User: The target is a MoaD/ThiS family protein from Burkholderia: MAHLFFAASIQRHIETPEREIDARSVGEAFDTVFGEHPRLRGYILDDQGALRKHLSVFIDGQPIRDRQHLSDELGDASRVYVVQALTGG

The starting binder is a nanobody: QVQLVESGGGLVQAGGSLRLSCAASGYLSGILAMGWFRQAPGKEREGVAAMYAANGEPLYADSVKGRFTISRDKGKNTVYLQMDSLKPEDTATYYCAALRITSSNSPVYHWGQGTQVTVSS

In silico complex, binder last:
């Protein structure tokens, strides 16, 4: 099960879950959470399904490589951290 | 606890340069990235430059690409921001920031006290 964590700074703007998710990619993990927290989709993704510029995502200390399609793979103990972006662009 | 101490701010004419430094101390386990944010009066705080801890890859906001350079020392506990070709719109309080994962797996930003950069026309 992958673990999804949101920074407190994001939690001040919108309700976020802390949970374990059975998912094989970052995108799949987000889709699961969006099913339970529909308002998160617009906060996390733009109209093209890409990660919004105000966010950064890390898997086990590494930044994700695919902000457009969120195809980065998750393992059984992966920890996914969603945080305020490090830069604006 | 993490402490971040900035230095190097000041007053400079447009076209000039400044070099900011940020020294991190305390409990530094779990740092994912360090970098610089800035906030001008009446504006939201924005990310300027950052460096990933894992691979040293730099990131820059579009507004500073080609003018600002982030770097770090061998110990990876000090980051620098070289600011060249400064413009009046770069005037802001500059904050060092460290993104860290706590022992309870919470991602948190730690902030310095800020250092003022003022660019006169």

Where do they meet?

Expert: The binder covers a surface formed largely by target strand residues F5, F58, R79, Y81 and V83, and surrounds L86 in the target's tail. Numbering is sequential along each chain, not by an antibody scheme. Every structure and binding outcome here comes from computation rather than experiment.

User: Binder Y109, in CDR3, hydrogen-bonds to the backbone of target Q84 and rests against Q84 and L86. Is Y109H predicted to make a weaker binder?

Expert: Yes, it is predicted to be weaker, so Y109 stays. Histidine keeps the Q84 interactions but loses target L86, as does binder Y52. The smaller, more polar ring probably covers that leucine poorly.

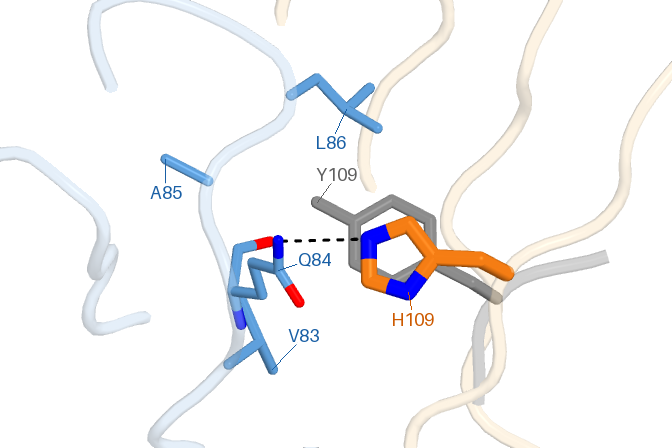
Y109H, with the old side chain gray, the new one orange, and target V83, Q84, A85 and L86 blue. The close-ups each come from a single predicted structure, whose polar contacts are dashed; only those that persist from model to model count as bonds in the text.

User: Binder L99, in CDR3, sits against target F58 and V83. How does L99F alter the interaction?

Expert: The predicted interaction is greatly diminished, and leucine stays. No reliable binding arrangement emerges, perhaps because the rigid ring cannot fit where leucine does.

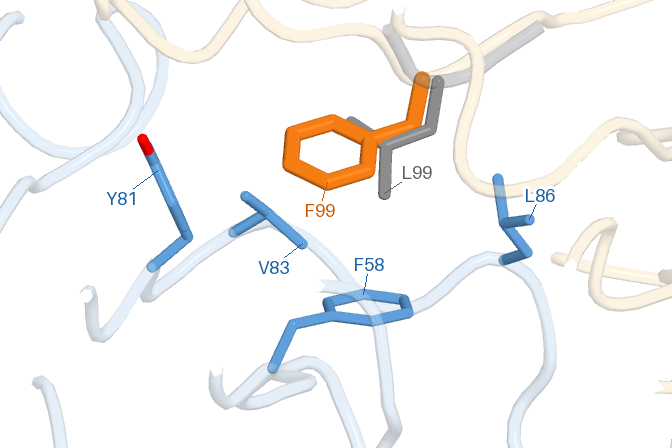
L99F beside target F58, Y81, V83 and L86.

User: Binder Y52, in CDR2, touches target F58, P63 and L86. Would Y52F be expected to bind less well?

Expert: Yes, weaker binding is expected, so tyrosine remains. Phenylalanine touches the same residues, leaving the value of the hydroxyl unexplained.

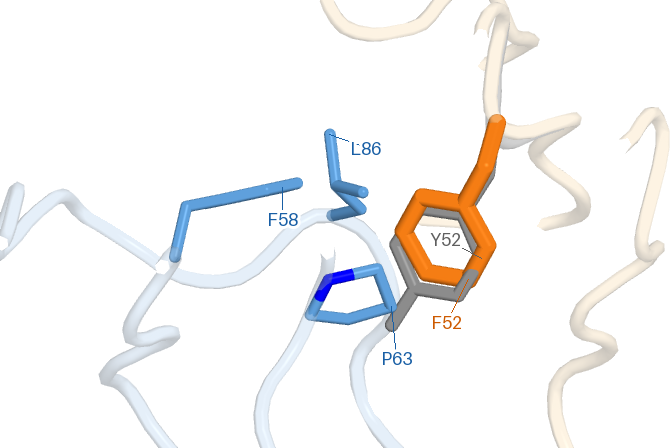
Y52F with target F58, P63 and L86.

User: Binder N105, in CDR3, lies against target F5 and R79 and hydrogen-bonds to R79 and Y81. I wonder whether N105I weakens the predicted binding.

Expert: It does in the prediction, and the mutation is dropped. Isoleucine only grazes target Y81. Its side chain cannot form hydrogen bonds, and losing those along with the packing is the likely cost.

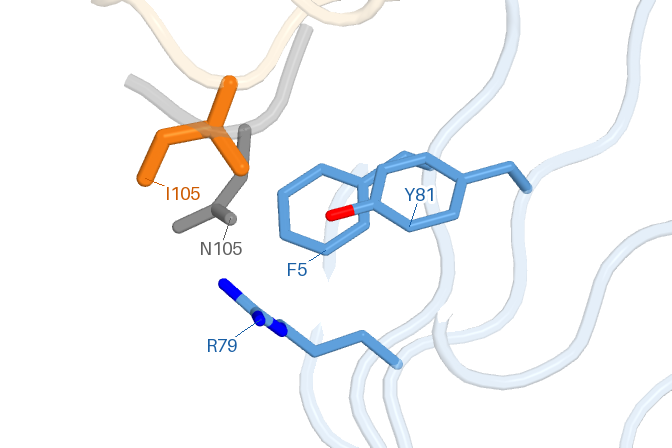
N105I near target F5, R79 and Y81.

User: Binder I101, in CDR3, leans on target Y81. What does I101V do to the interaction?

Expert: The modelled interaction is enhanced, and this mutant becomes the working design, on which further mutations are made. Valine still contacts target Y81. A shorter hydrophobic side chain may fit more comfortably, though the contacts do not show why.

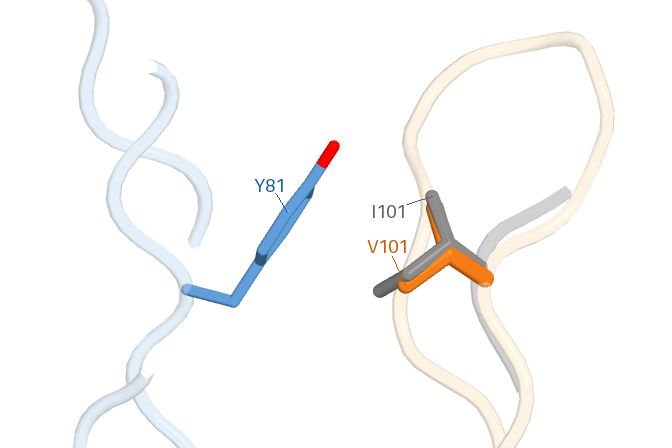
I101V next to target Y81.

User: Binder A50, in CDR2, touches target L86. Is A50V expected to bind less well than the working design?

Expert: Yes, far weaker binding is predicted, so alanine stays. Valine merely brushes target A85 and L86, and the binder shifts. Binder Y52 gains a hydrogen bond to target S56, but binder A33 and Y52 lose target L86, and binder P107 loses target F6. Branching close to the backbone may disturb how the tail sits.

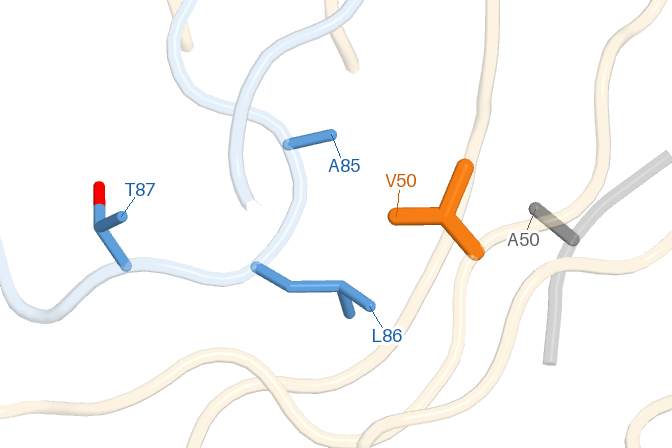
A50V beside target A85, L86 and T87.

User: Back to binder N105, with its packing on target F5 and R79 and hydrogen bonds to R79 and Y81. Is N105Y modelled as a weaker binder?

Expert: Not weaker; it is predicted to be stronger, and Y105 joins V101 in the working design. Tyrosine keeps the packing and the bond to target R79, giving up the one to Y81. Its ring plausibly offers a broader packing surface while, unlike isoleucine, it can still hydrogen-bond.

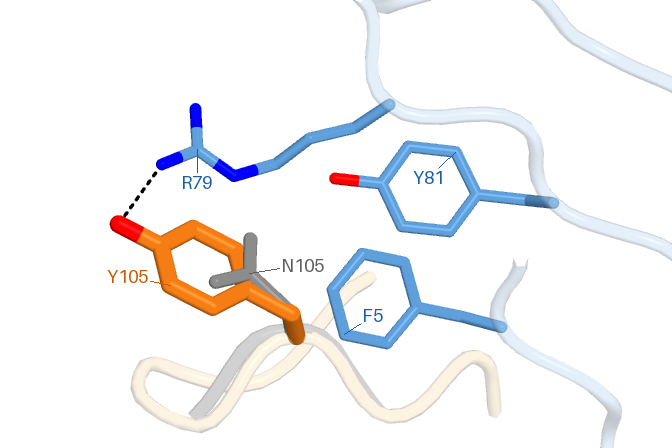
N105Y with target F5, R79 and Y81.

User: Binder Y109 bonds to the target's Q84 backbone and contacts Q84 and L86. How does Y109F change the interaction?

Expert: The computed interaction is about the same, and the working design keeps tyrosine. Phenylalanine loses the hydrogen bond but lies against target V83, Q84 and L86. Together with the histidine mutant, this suggests that hydrophobic coverage matters more here than the bond.

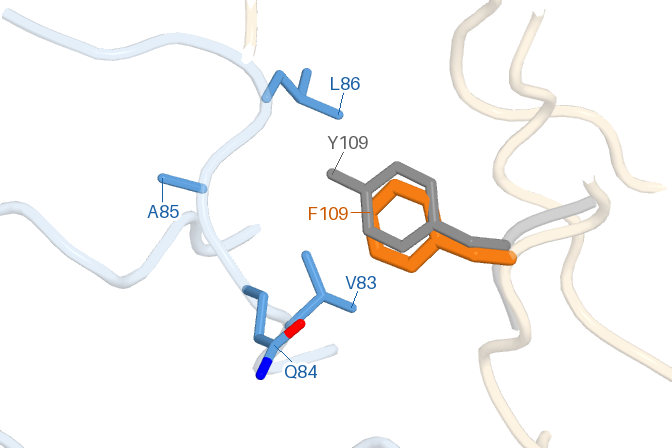
Y109F alongside target V83, Q84, A85 and L86.

User: Binder P107, in CDR3, nestles among target F6, A7, Y81 and V83. Would poorer binding be expected from P107W?

Expert: Yes, much poorer binding is expected, and proline stays. The mutant has no dependable placement on the target. Tryptophan is probably too large for the space, and it also removes proline's restraint on the loop.

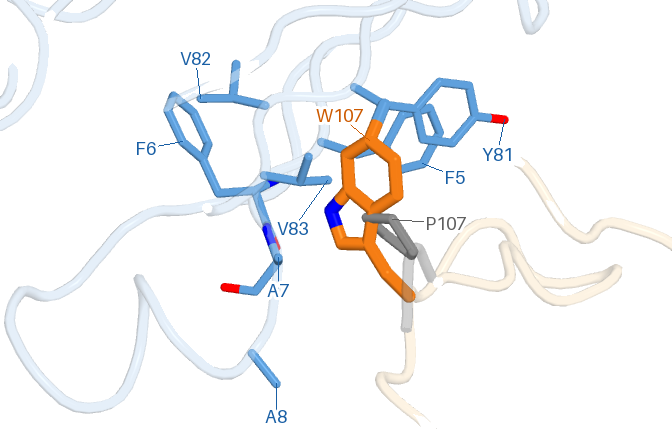
P107W among target F5, F6, A7, Y81 and V83.

User: Binder L59, in CDR2, touches target L86 and T87 in the working design. Is L59N predicted to weaken the binder?

Expert: Yes, weaker binding is predicted, so leucine remains. Asparagine hydrogen-bonds to target T87 but gives up the packing. Binder Y52 also loses target L86, and a backbone hydrogen bond between binder framework residue G47 and target G88 disappears. A polar contact seems a poor trade for enclosing the tail's leucine.

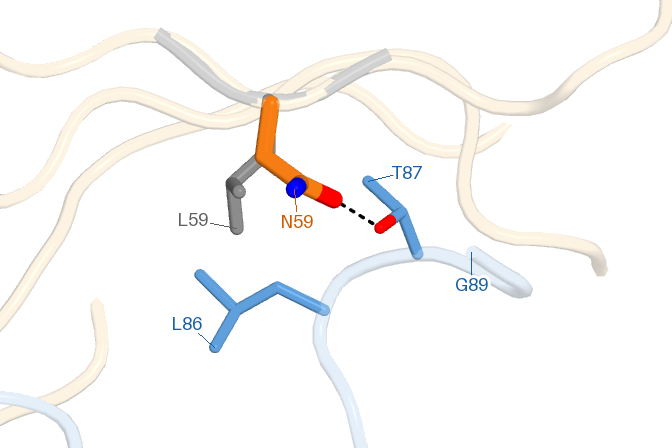
L59N near target L86, T87 and G89.

User: Binder V101 rests on target Y81. State how V101G alters the interaction.

Expert: The predicted interaction is sharply diminished, so valine stays. No trustworthy complex emerges. Although trimming isoleucine helps, glycine leaves no side chain to meet target Y81 and may loosen CDR3.

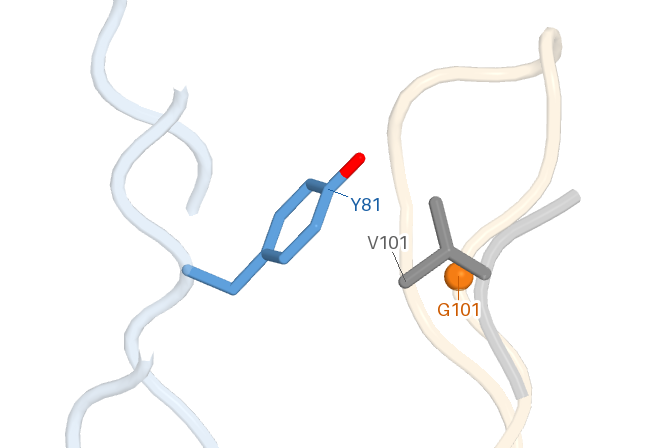
V101G beside target Y81.

User: Binder Y109 still contacts target Q84 and L86 and bonds to the Q84 backbone. With V101 and Y105 in the binder, is Y109H expected to bind less well than the working design?

Expert: Yes, far weaker binding is expected, and tyrosine remains. Histidine again holds target Q84 and loses L86. Binder A33 and Y52 lose that leucine too, and binder G47 loses its bond to target G88. The contacts around the tail appear to depend on one another.

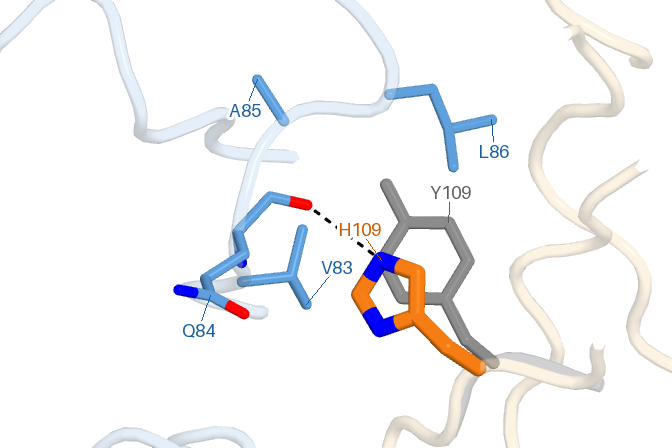
Y109H with target V83, Q84, A85 and L86.

User: Binder P107 meets target F6, A7, Y81 and V83. Can you tell me whether P107H is predicted to make a weaker binder?

Expert: Yes, a far weaker one by prediction, so proline is kept. The binder cannot be placed with confidence. Histidine is smaller than tryptophan, but a polar ring probably still suits this snug, mostly nonpolar spot badly.

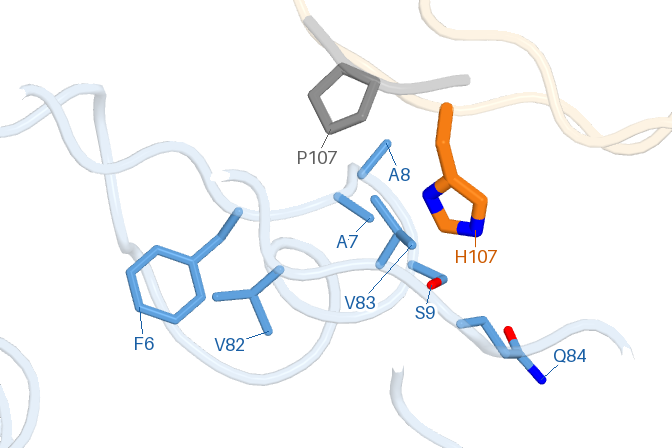
P107H among target F6, A7, A8, V83 and Q84.

User: Binder N55, in CDR2, only skims target Q62 and R65. What is the effect of N55H?

Expert: The modelled interaction is diminished, and asparagine stays. Histidine keeps just a faint contact with target Q62. Such marginal contacts do not clearly explain the decline.

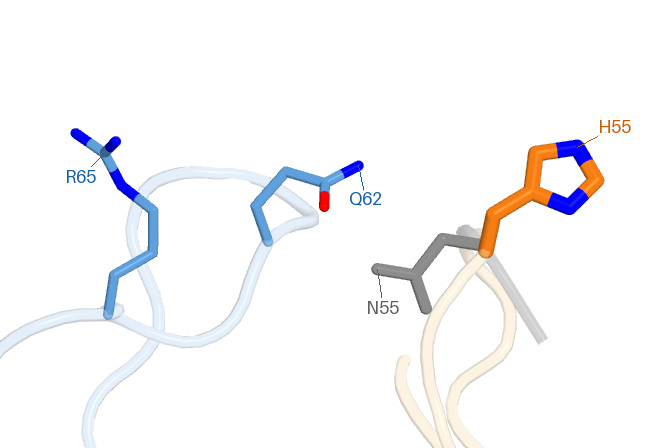
N55H near target Q62 and R65.

User: Consider binder P107 again, against target F6, A7, Y81 and V83. Would P107I be expected to bind less well?

Expert: Yes, much weaker binding is expected, so proline remains. Isoleucine reaches target A7, Y81 and V83 but not F6. Binder A33 and Y52 lose target L86, and binder G47 loses its bond to target G88. Hydrophobicity alone seems insufficient; all the replacements point to proline's compact shape or backbone rigidity.

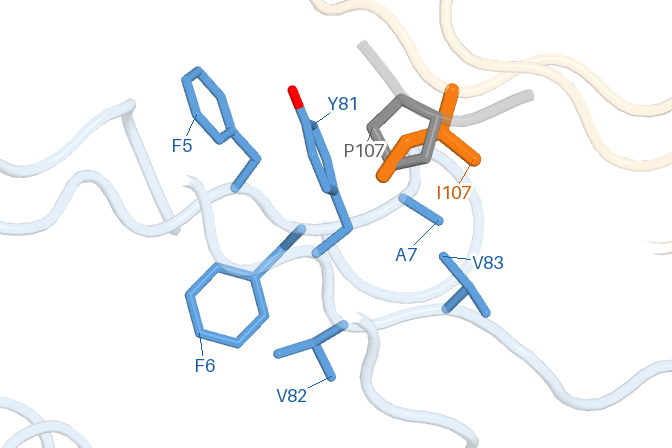
P107I with target F5, F6, A7, Y81 and V83.

User: Binder L99 presses against target F58 and V83. Is L99M computed to be a weaker binder?

Expert: Yes, it is predicted to be far weaker, and leucine stays. There is no convincing bound structure to inspect. Since flexible methionine and rigid phenylalanine both fare badly, leucine's particular branched shape probably matters.

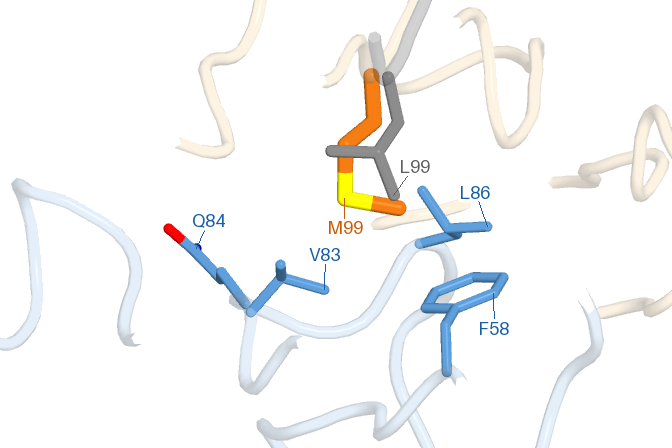
L99M beside target F58, V83, Q84 and L86.

User: Binder A50 lies against target L86. How does A50F affect the interaction?

Expert: The computed interaction is diminished, so alanine remains. Phenylalanine still touches target L86, but binder G47 loses its bond to target G88 and binder Y109 stops packing against target Q84. Extra bulk may displace the tail, although valine's larger penalty suggests that shape counts as well as size.

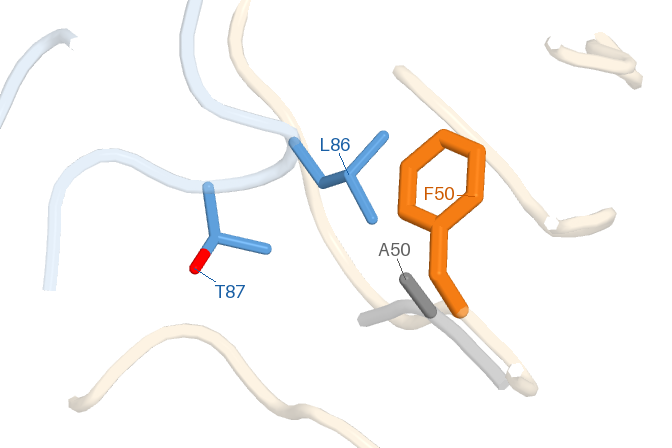
A50F next to target L86 and T87.

User: Binder A54, in CDR2, makes only glancing contact with target G61 and Q62. Would A54Y be expected to bind less well?

Expert: No, better binding is expected, and Y54 enters the working design. Tyrosine lies against target Q62 and P63 and hydrogen-bonds to R65. It probably helps by spanning a gap that alanine cannot fill.

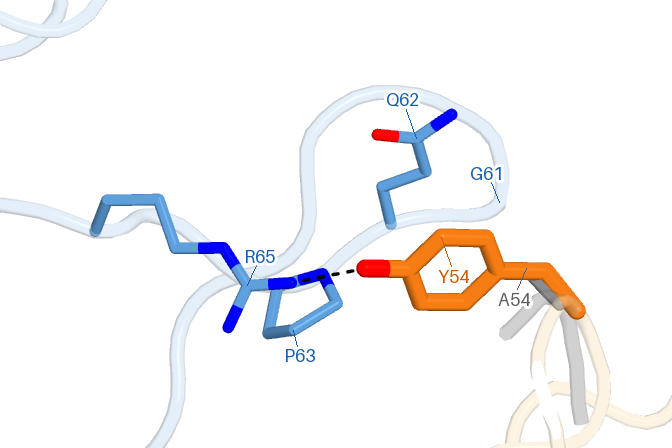
A54Y with target G61, Q62, P63 and R65.

User: Which design is best overall?

Expert: The one carrying A54Y, I101V and N105Y, which is predicted to bind far better than the starting binder. Its interface is modelled with confidence and includes a salt bridge between binder E57 and target R65.

Its sequence is: QVQLVESGGGLVQAGGSLRLSCAASGYLSGILAMGWFRQAPGKEREGVAAMYAYNGEPLYADSVKGRFTISRDKGKNTVYLQMDSLKPEDTATYYCAALRVTSSYSPVYHWGQGTQVTVSS

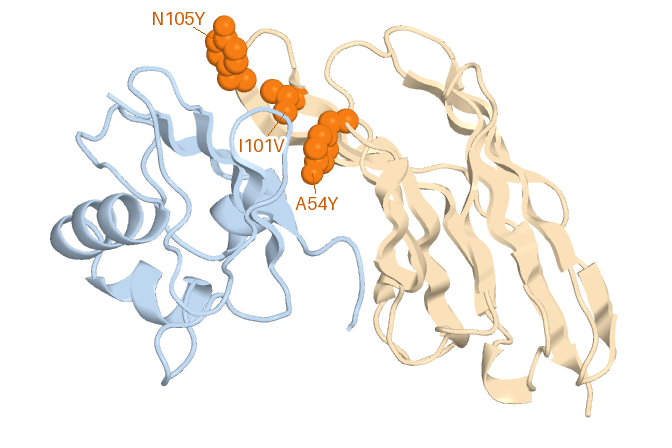
The whole final complex, with the target pale blue, the binder pale orange, and the side chains changed by A54Y, I101V and N105Y as orange spheres.

User: What does this target want from a binder?

Expert: The predictions favor a close, largely nonpolar enclosure for target L86, built from binder A33, F37, A50, Y52, L59 and Y109. Among the residues tried, they prefer alanine at 50, tyrosine at 52, leucine at 59, and either tyrosine or phenylalanine at 109.

Across the target's strands, they favor precise shapes: binder L99 against target F58 and V83, binder V101 against target Y81, and binder P107 among target F6, A7, Y81 and V83. Toward the edges, they favor tyrosines that both pack and hydrogen-bond, with binder Y105 at target F5 and R79 and binder Y54 at target Q62, P63 and R65.

In the binder, they argue against replacing L99 or P107, enlarging A50, reducing 101 to glycine, putting isoleucine at 105 or histidine at 55, and trading the packing at 59 or 109 for a smaller, more polar side chain.